# Designing a minibinder for a single-stranded DNA-binding protein

The target is single-stranded DNA-binding protein from Corynebacterium.

Target sequence: MAYTTIVGTVGKDPELKFTNNGKAYTRVGIAWSERVKDRNGNWDDGPTVWVSATVFGKQAENLADSITKGMRVAATGHLKPETWASQQGEQTVFTMVADTIAPELTFHTAALTKPAAQQQPQQDVRNSAPPAGGNATDDQPPF

Starting binder: GAYDEAYDRWDGMLDDHPEAIDAAEENGIDYGTAFKAAMSEEQQEEYLKAQKELTKEYEKAKKES

This is the structural model for those sequences.
């Protein structure tokens, strides 16, 4: 097991799931390929390796609300390569429990918001009193 | 499409073994070992086949985009 960062492409929108004890988690399939330069000087992708990365807790909720198929991410955690049996011999399965998965911005910009699950807890308040202190907007970043 | 079906087949096989998530949580962080232990040899073979097919469909979709 190695503690490392991989950078790759999200294979499908993450879905939020729950353990039997109610702990939130999500699993992100990450396609990793190294860019390689061939003898002719052309860049190409090396072989694709899939990593199944699992995240728990609040980050899992935020990932399910933020990350979509095709996005480039950096995932940091304990990478576990394991040999599994097949009819054609042994193959390696890669899994990770990630401490962090974040958008990787080499090719795209990003706009960050406060956690999406908290942005609209009371979007429709026609029937209720406004929350006390509901003006927590802004004026925060001092210099 | 075929890519999304291949992805769901690959990733969905892990959903068939919720006991592996519980075991990994109780014993630490080694999810790959927990899933392998939860699967029969036939299921492990099917998972590897799904992973190979997913890789094929992924690379095909990249070239067609």
């Amino acid at each position: 097991m190695a503690y490392t960062t991989i950078v790759g492409t999200v294979g499908k929108d993450p879905e939020l799931k729950f353990t039997n004890n109610g702990k939130a988690y999500t699993r992100v399939g990450i396609a990793w390929s190294e860019r390689v330069k061939d003898r002719n000087g052309n860049w190409d992708d090396g072989p694709t390796v899939w990593v199944s990365a699992t995240v728990f807790g609040k980050q899992a909720e935020n990932l399910a609300d933020s990350i979509t198929k095709g996005m480039r991410v950096a995932a940091t955690g304990h990478l576990k390569p394991e040999t599994w049996a097949s009819q054609q011999g042994e193959q390696t399965v890669f899994t990770m429990v990630a401490d962090t998965i974040a958008p990787e911005l080499t090719f795209h910009t990003a706009a960050l918001t406060k956690p999406a699950a908290q942005q609209q807890p009371q979007q429709d308040v026609r029937n209720s009193a406004p929350p006390a202190g509901g003006n927590a907007t802004d004026d925060q970043p001092p210099f | 499409g075929a890519y999304d079906e291949a992805y769901d087949r690959w990733d969905g096989m892990l959903d068939d073994h919720p006991e592996a998530i519980d075991a990994a949580e109780e014993n630490g962080i080694d999810y790959g070992t927990a899933f392998k232990a939860a699967m029969s040899e036939e299921q492990q073979e099917e998972y590897l086949k799904a992973q190979k097919e997913l890789t094929k469909e992924y690379e095909k979709a990249k070239k067609e985009s």

All structures and binding changes described here are computed predictions, not laboratory observations.

## Helix 1 and the flanking contacts

Problem 1: Were the binder to carry Y3F+I29W+L48H, how would it fare against the starting baseline?

Solution: Likely worse, so the baseline stays. Without its hydroxyl, binder residue 3 in helix 1 loses a hydrogen bond to the backbone of target G11. In helix 4, H48 loses leucine's contact with target W84, while loop position 29 makes no lasting contact either way. Either loss could matter.

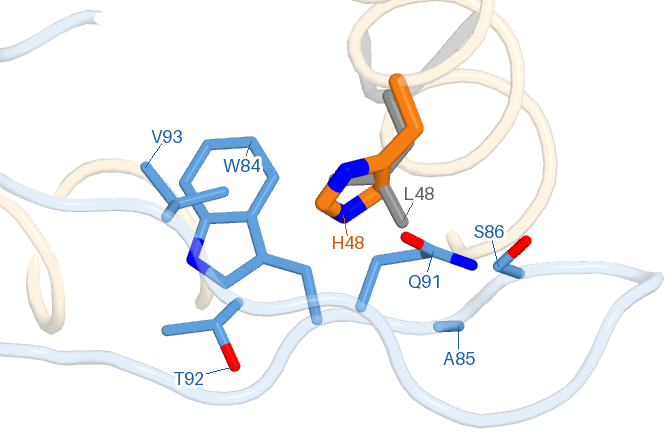
L48H near target W84, S86 and Q91, with the old side chain gray, the new one orange and target residues blue. Throughout, dashed lines are the polar contacts of just the one model drawn; a bond that most other predictions lack is treated as absent in the text.

Problem 2: Judge L14E+E25D+F35Y: does predicted binding drop?

Solution: Yes, it drops, and the mutations are set aside. Binder E14 adds a salt bridge to target R27, D25 keeps the bridge to target K23, and Y35 finds no steady partner where phenylalanine grazed R27. These contacts do not explain the decline.

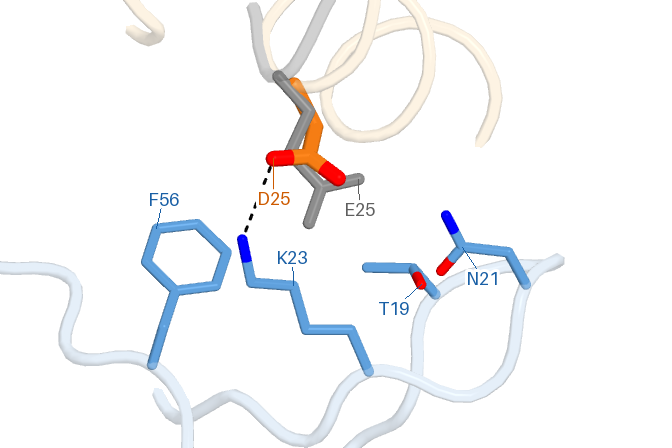
E25D beside target T19, N21, K23 and F56.

Problem 3: Should you prioritize D11Q+D15T+K36Y?

Solution: No, predicted binding falls. Neutral side chains at helix 1 positions 11 and 15 still touch the target but give up salt bridges to its R27 and K17. In helix 3, Y36 keeps target W84 but loses E82 and the T83 backbone. Lost charge pairing is one plausible cause.

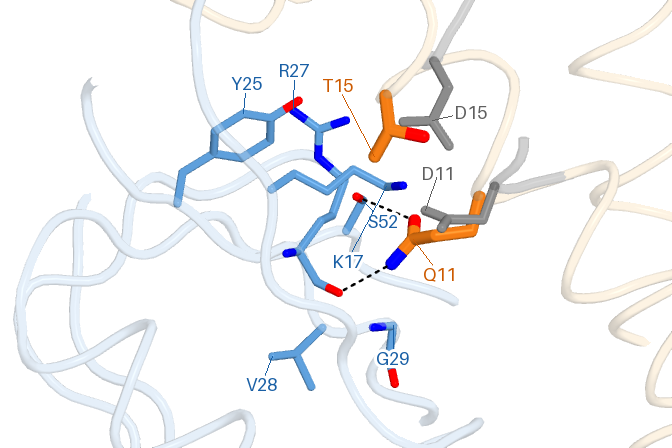
D11Q+D15T near target K17, R27 and S52.

Problem 4: How would Y7F+L14M+F35Y fare against the baseline?

Solution: Likely better, and it becomes the new baseline. Binder F7 loses a hydrogen bond to the backbone of target G29 but still nestles against G11, K12, G29 and W50, suggesting that the ring matters more than the hydroxyl. M14 rests on target R27 as leucine did, and Y35 now hydrogen-bonds to that arginine. F35Y also appears in the unfavorable round 2, so no single mutation can take the credit.

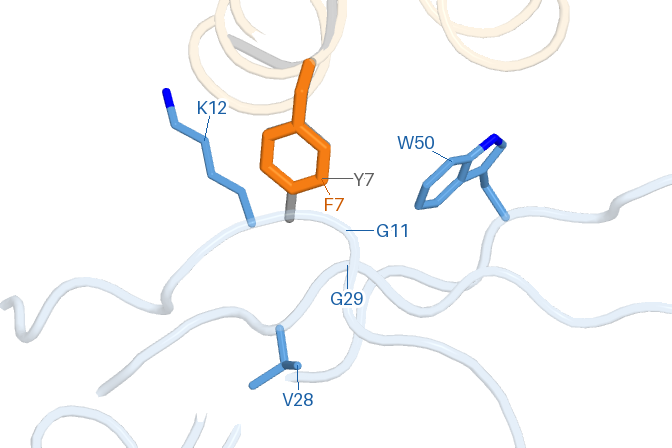
Y7F among target G11, K12, G29 and W50.

Problem 5: Judge F7Y+D11N+K36F: does modelled binding drop?

Solution: Yes, so the baseline stands. Binder Y7 regains its bond to target G29, and F36 trades a backbone hydrogen bond for packing on target V93 and T95. N11 hydrogen-bonds to target R27 but cannot form aspartate's salt bridge. As in round 3, positions 11 and 36 change together, so the missing charge is only a suspect.

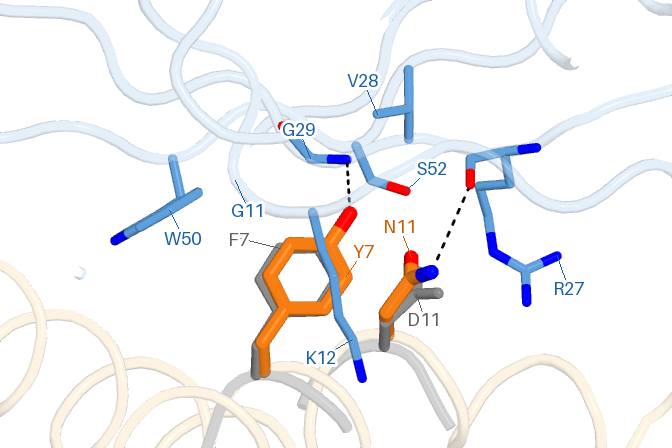
F7Y+D11N near target R27, G29 and W50.

## The middle helices and the target's W50 patch

Problem 6: Does Y31P+K36G+Y47F deserve priority?

Solution: Not particularly; expected binding is about unchanged, and the baseline stays. In helix 3, P31 keeps target V97 but loses F56, and G36 only grazes target W84, giving up lysine's other contacts. F47 packs like tyrosine on target W84 and V93. Helix 2 loses its bridge to target K23 but gains other contacts, which may compensate.

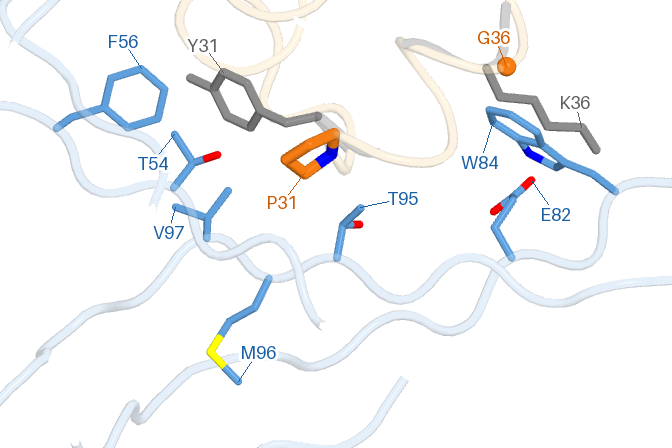
Y31P+K36G near target F56, E82, W84 and V97.

Problem 7: Were the binder to carry Y3H+E25K+L54Q, how would it compare?

Solution: Likely far worse than the baseline. Binder H3 loses the hydrogen bond to target G11 and the packing on K69. In helix 2, K25 replaces a salt bridge with a like charge beside target K23. Q54 still touches target W50, though a polar amide may suit that ring less than leucine does.

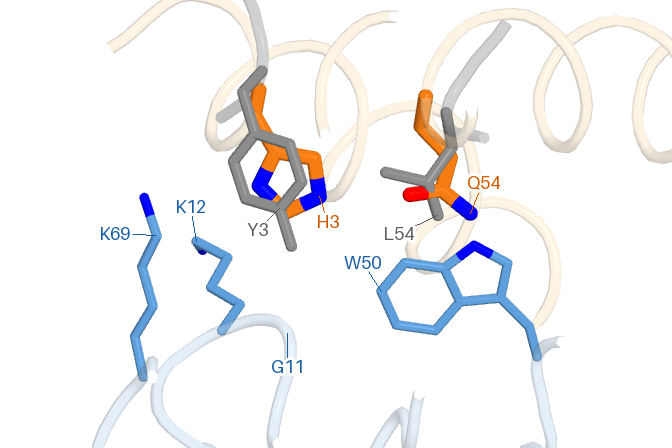
Y3H+L54Q near target G11, K12, W50 and K69.

Problem 8: Judge F7D+D30S+Y35K: does computed binding drop?

Solution: Yes, sharply, and the binder cannot be placed reliably, so its new contacts are unknown. F7D puts a small charged group where a ring covered target G29 and W50, and Y35K puts a positive charge where tyrosine bonded to target R27. Both are plausible harms. Any effect of D30S, in the loop by target K80 and E82, is obscured.

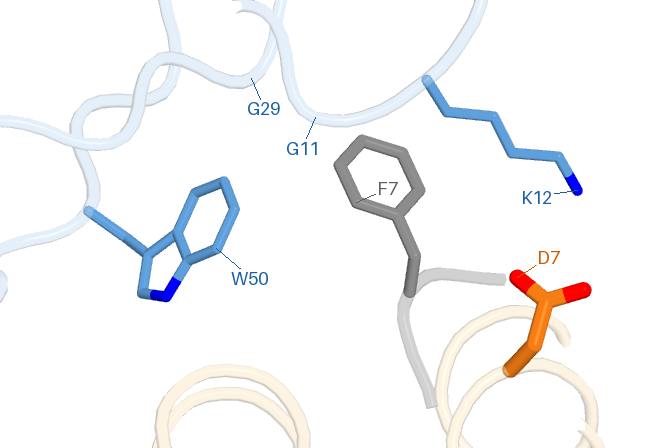
F7D laid onto the earlier design's pose, near target G11, K12, G29 and W50.

Problem 9: Should you prioritize D15G+D30S+K36H?

Solution: Yes, predicted binding rises, and all three mutations join the baseline. Binder D30 sat near the negative target E82, whereas S30 hydrogen-bonds to it and still touches K80. Relieving that repulsion may outweigh the losses, though no mutation is isolated. G15 gives up salt bridges to target K17 and R27, H36 keeps only target W84, and binder Y35 trades its R27 bond for contact with W84.

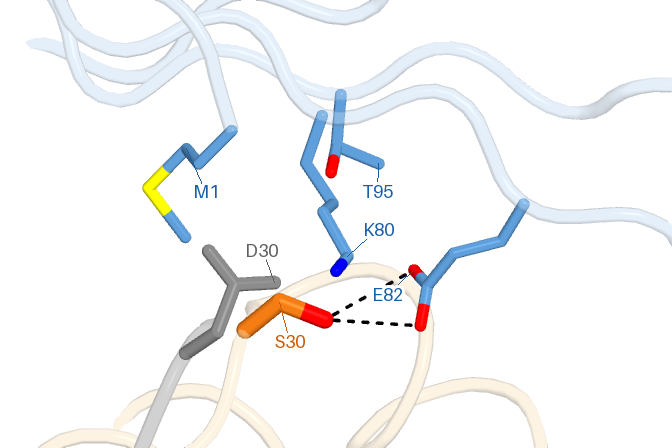
D30S near target K80, E82 and T95.

## Helix 2 and the loop into helix 3

Problem 10: How would D22E+Y47F+K52Q fare against the baseline?

Solution: Likely on par, so it is not kept. The longer binder E22 reaches the backbone of target N20 and N21, which aspartate only brushed. F47 retains target W84 and V93, and Q52 retains target Q91. Extra hydrogen bonds bring no clear net gain here.

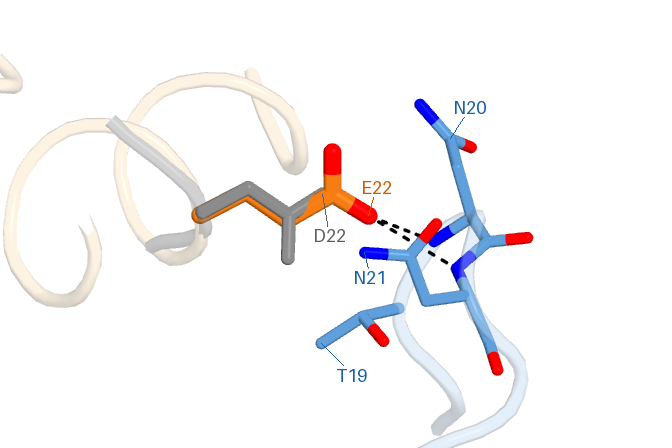
D22E beside target T19, N20 and N21.

Problem 11: Judge E25I+E41P+Y47F: does predicted binding drop?

Solution: No, it holds about steady, and the baseline stays. Binder I25 exchanges the salt bridge to target K23 for hydrophobic contact with F56, perhaps an even trade. Position 41 has no lasting contact before or after, and F47 again preserves tyrosine's packing.

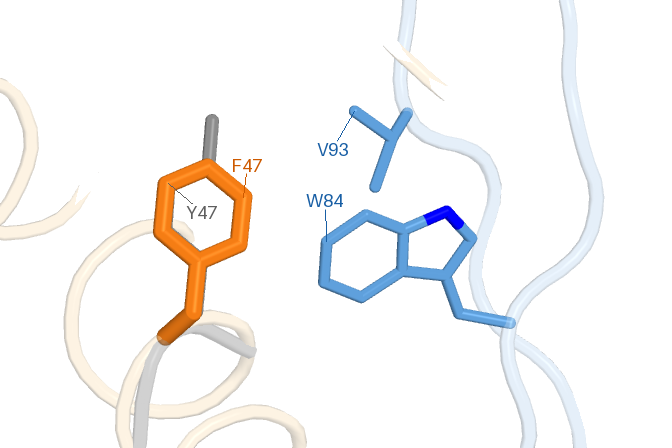
Y47F against target W84 and V93.

Problem 12: Is Y3A+D22H+G32L worth prioritizing?

Solution: No, expected binding falls steeply. Binder A3 loses tyrosine's hold on target G11, W50 and K69, while position 22 stays marginal. L32 presses on target K80 and T95, but glycine's backbone hydrogen bond to T95 disappears, as do the bonds from binder S30 and T33 to target E82. The added bulk may pry the start of helix 3 away.

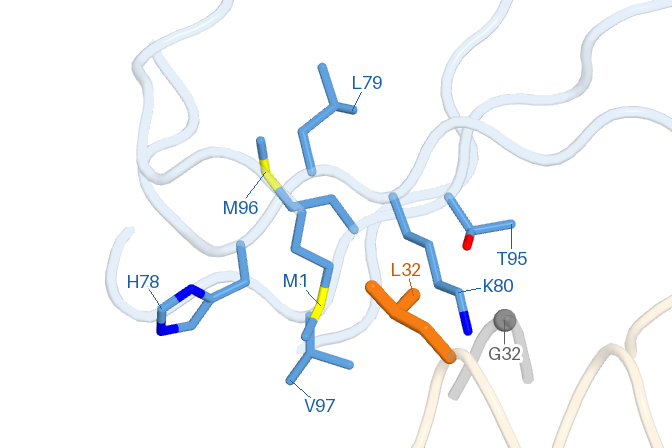
G32L near target K80, T95 and V97, with the old binder laid onto the new pose.

## Helices 1 and 4

Problem 13: Were the binder to carry S30Y+L54A+T55F, how would it fare?

Solution: Likely far worse than the baseline, with no dependable bound structure. A bulky ring replaces the serine that bonded to target E82, alanine trims the leucine that lay on target W50, and phenylalanine enlarges a residue that skimmed target T48 and W50. Crowding and lost packing are possible causes.

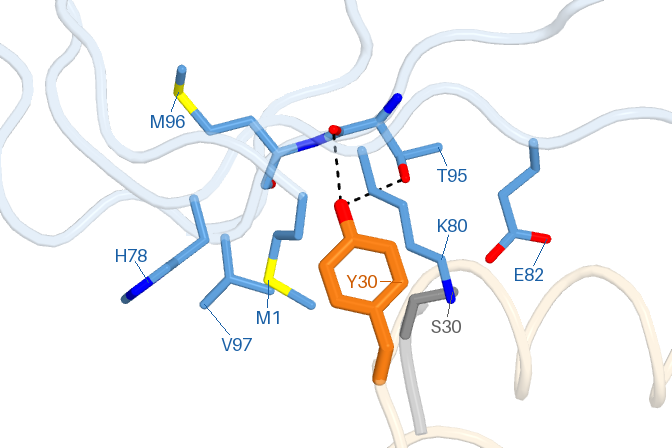
S30Y near target K80, E82 and T95.

Problem 14: Judge D4F+D11A+D22L: does modelled binding drop?

Solution: Yes, by a large margin. Binder F4 touches target K12 and K69 but loses the K69 salt bridge, and A11 scarcely reaches target R27, its former charge partner. L22 gains contact with target F56. New hydrophobic contacts seem a poor substitute for helix 1's acids on this basic surface.

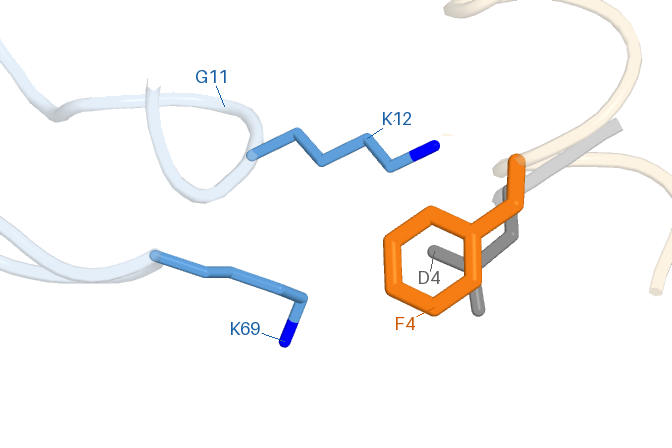
D4F near target G11, K12 and K69.

Problem 15: Should you prioritize E19D+E45Y+L54F?

Solution: No, predicted binding falls a long way. Binder position 19 remains peripheral. Y45 engages target Q87 but loses glutamate's contacts with S86. F54 still meets target W50, yet binder Y3 loses W50 and F7 loses target G29, so the larger ring may disturb helix 1.

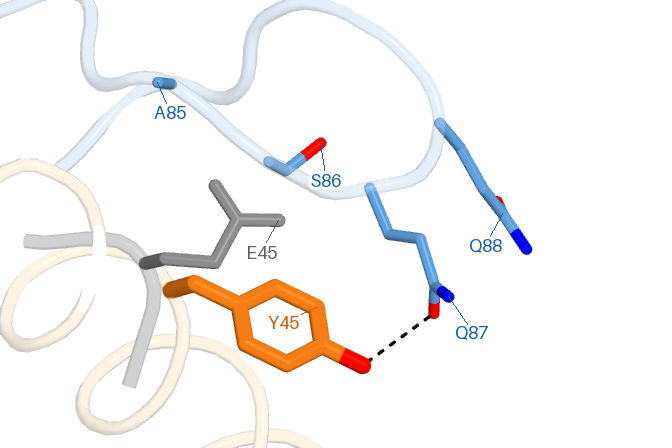
E45Y beside target A85, S86, Q87 and Q88.

Problem 16: How would D4E+W10V+L54I fare against the baseline?

Solution: Likely far worse, and its placement on the target is uncertain. Valine is probably too small to replace binder W10 across target G29, W50 and S52. D4E keeps the charge that paired with target K69, and L54I keeps a hydrophobic residue where leucine met W50, but neither can be ruled out.

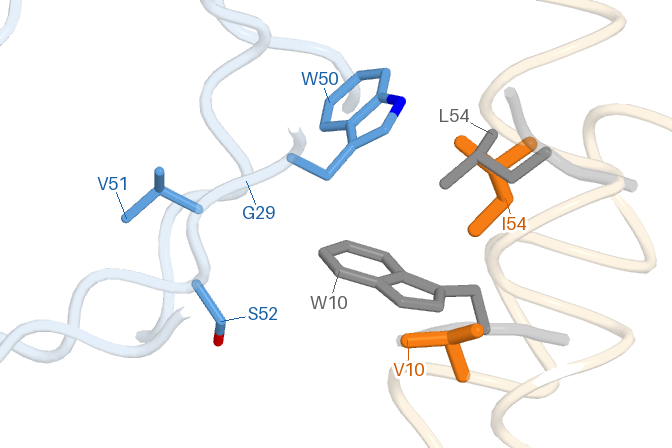
W10V+L54I near target G29, W50, V51 and S52.

## What this target wants from a binder

The best predicted design combines rounds 4 and 9, carrying Y7F+L14M+D15G+D30S+F35Y+K36H.

Final binder: GAYDEAFDRWDGMMGDHPEAIDAAEENGISYGTAYHAAMSEEQQEEYLKAQKELTKEYEKAKKES

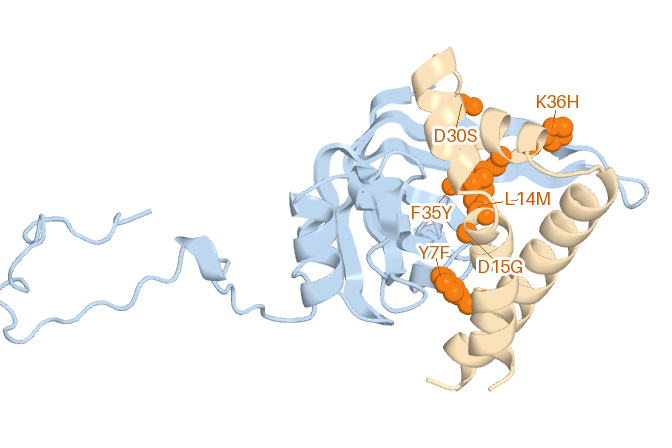
The final complex, with the target pale blue, the binder pale orange and side chains that differ from the start as orange spheres.

Because mutations come in groups, each preference is an inference. The predictions favor aromatic cover around target G11, G29 and W50: tyrosine at binder position 3, phenylalanine at 7 and tryptophan at 10, supported by L54 and Y58. Every round that replaces Y3 or L54 fares worse. They also favor acids facing the target's basic residues, especially binder D11 at R27, along with D4 at K69. The acid at 15 appears dispensable.

Near target E82 and T95, the predictions favor small, uncharged residues, namely binder S30 and G32. Target W84 is surrounded by binder Y35, H36, M39, Q44, Y47 and L48, with phenylalanine tolerated at 47 and even glycine at 36. Binder position 25 accepts glutamate or isoleucine.

The predictions argue against stripping helix 1 of its rings, neutralizing D11, adding bulk at binder positions 30 and 32, or placing like charges beside target K23 and E82.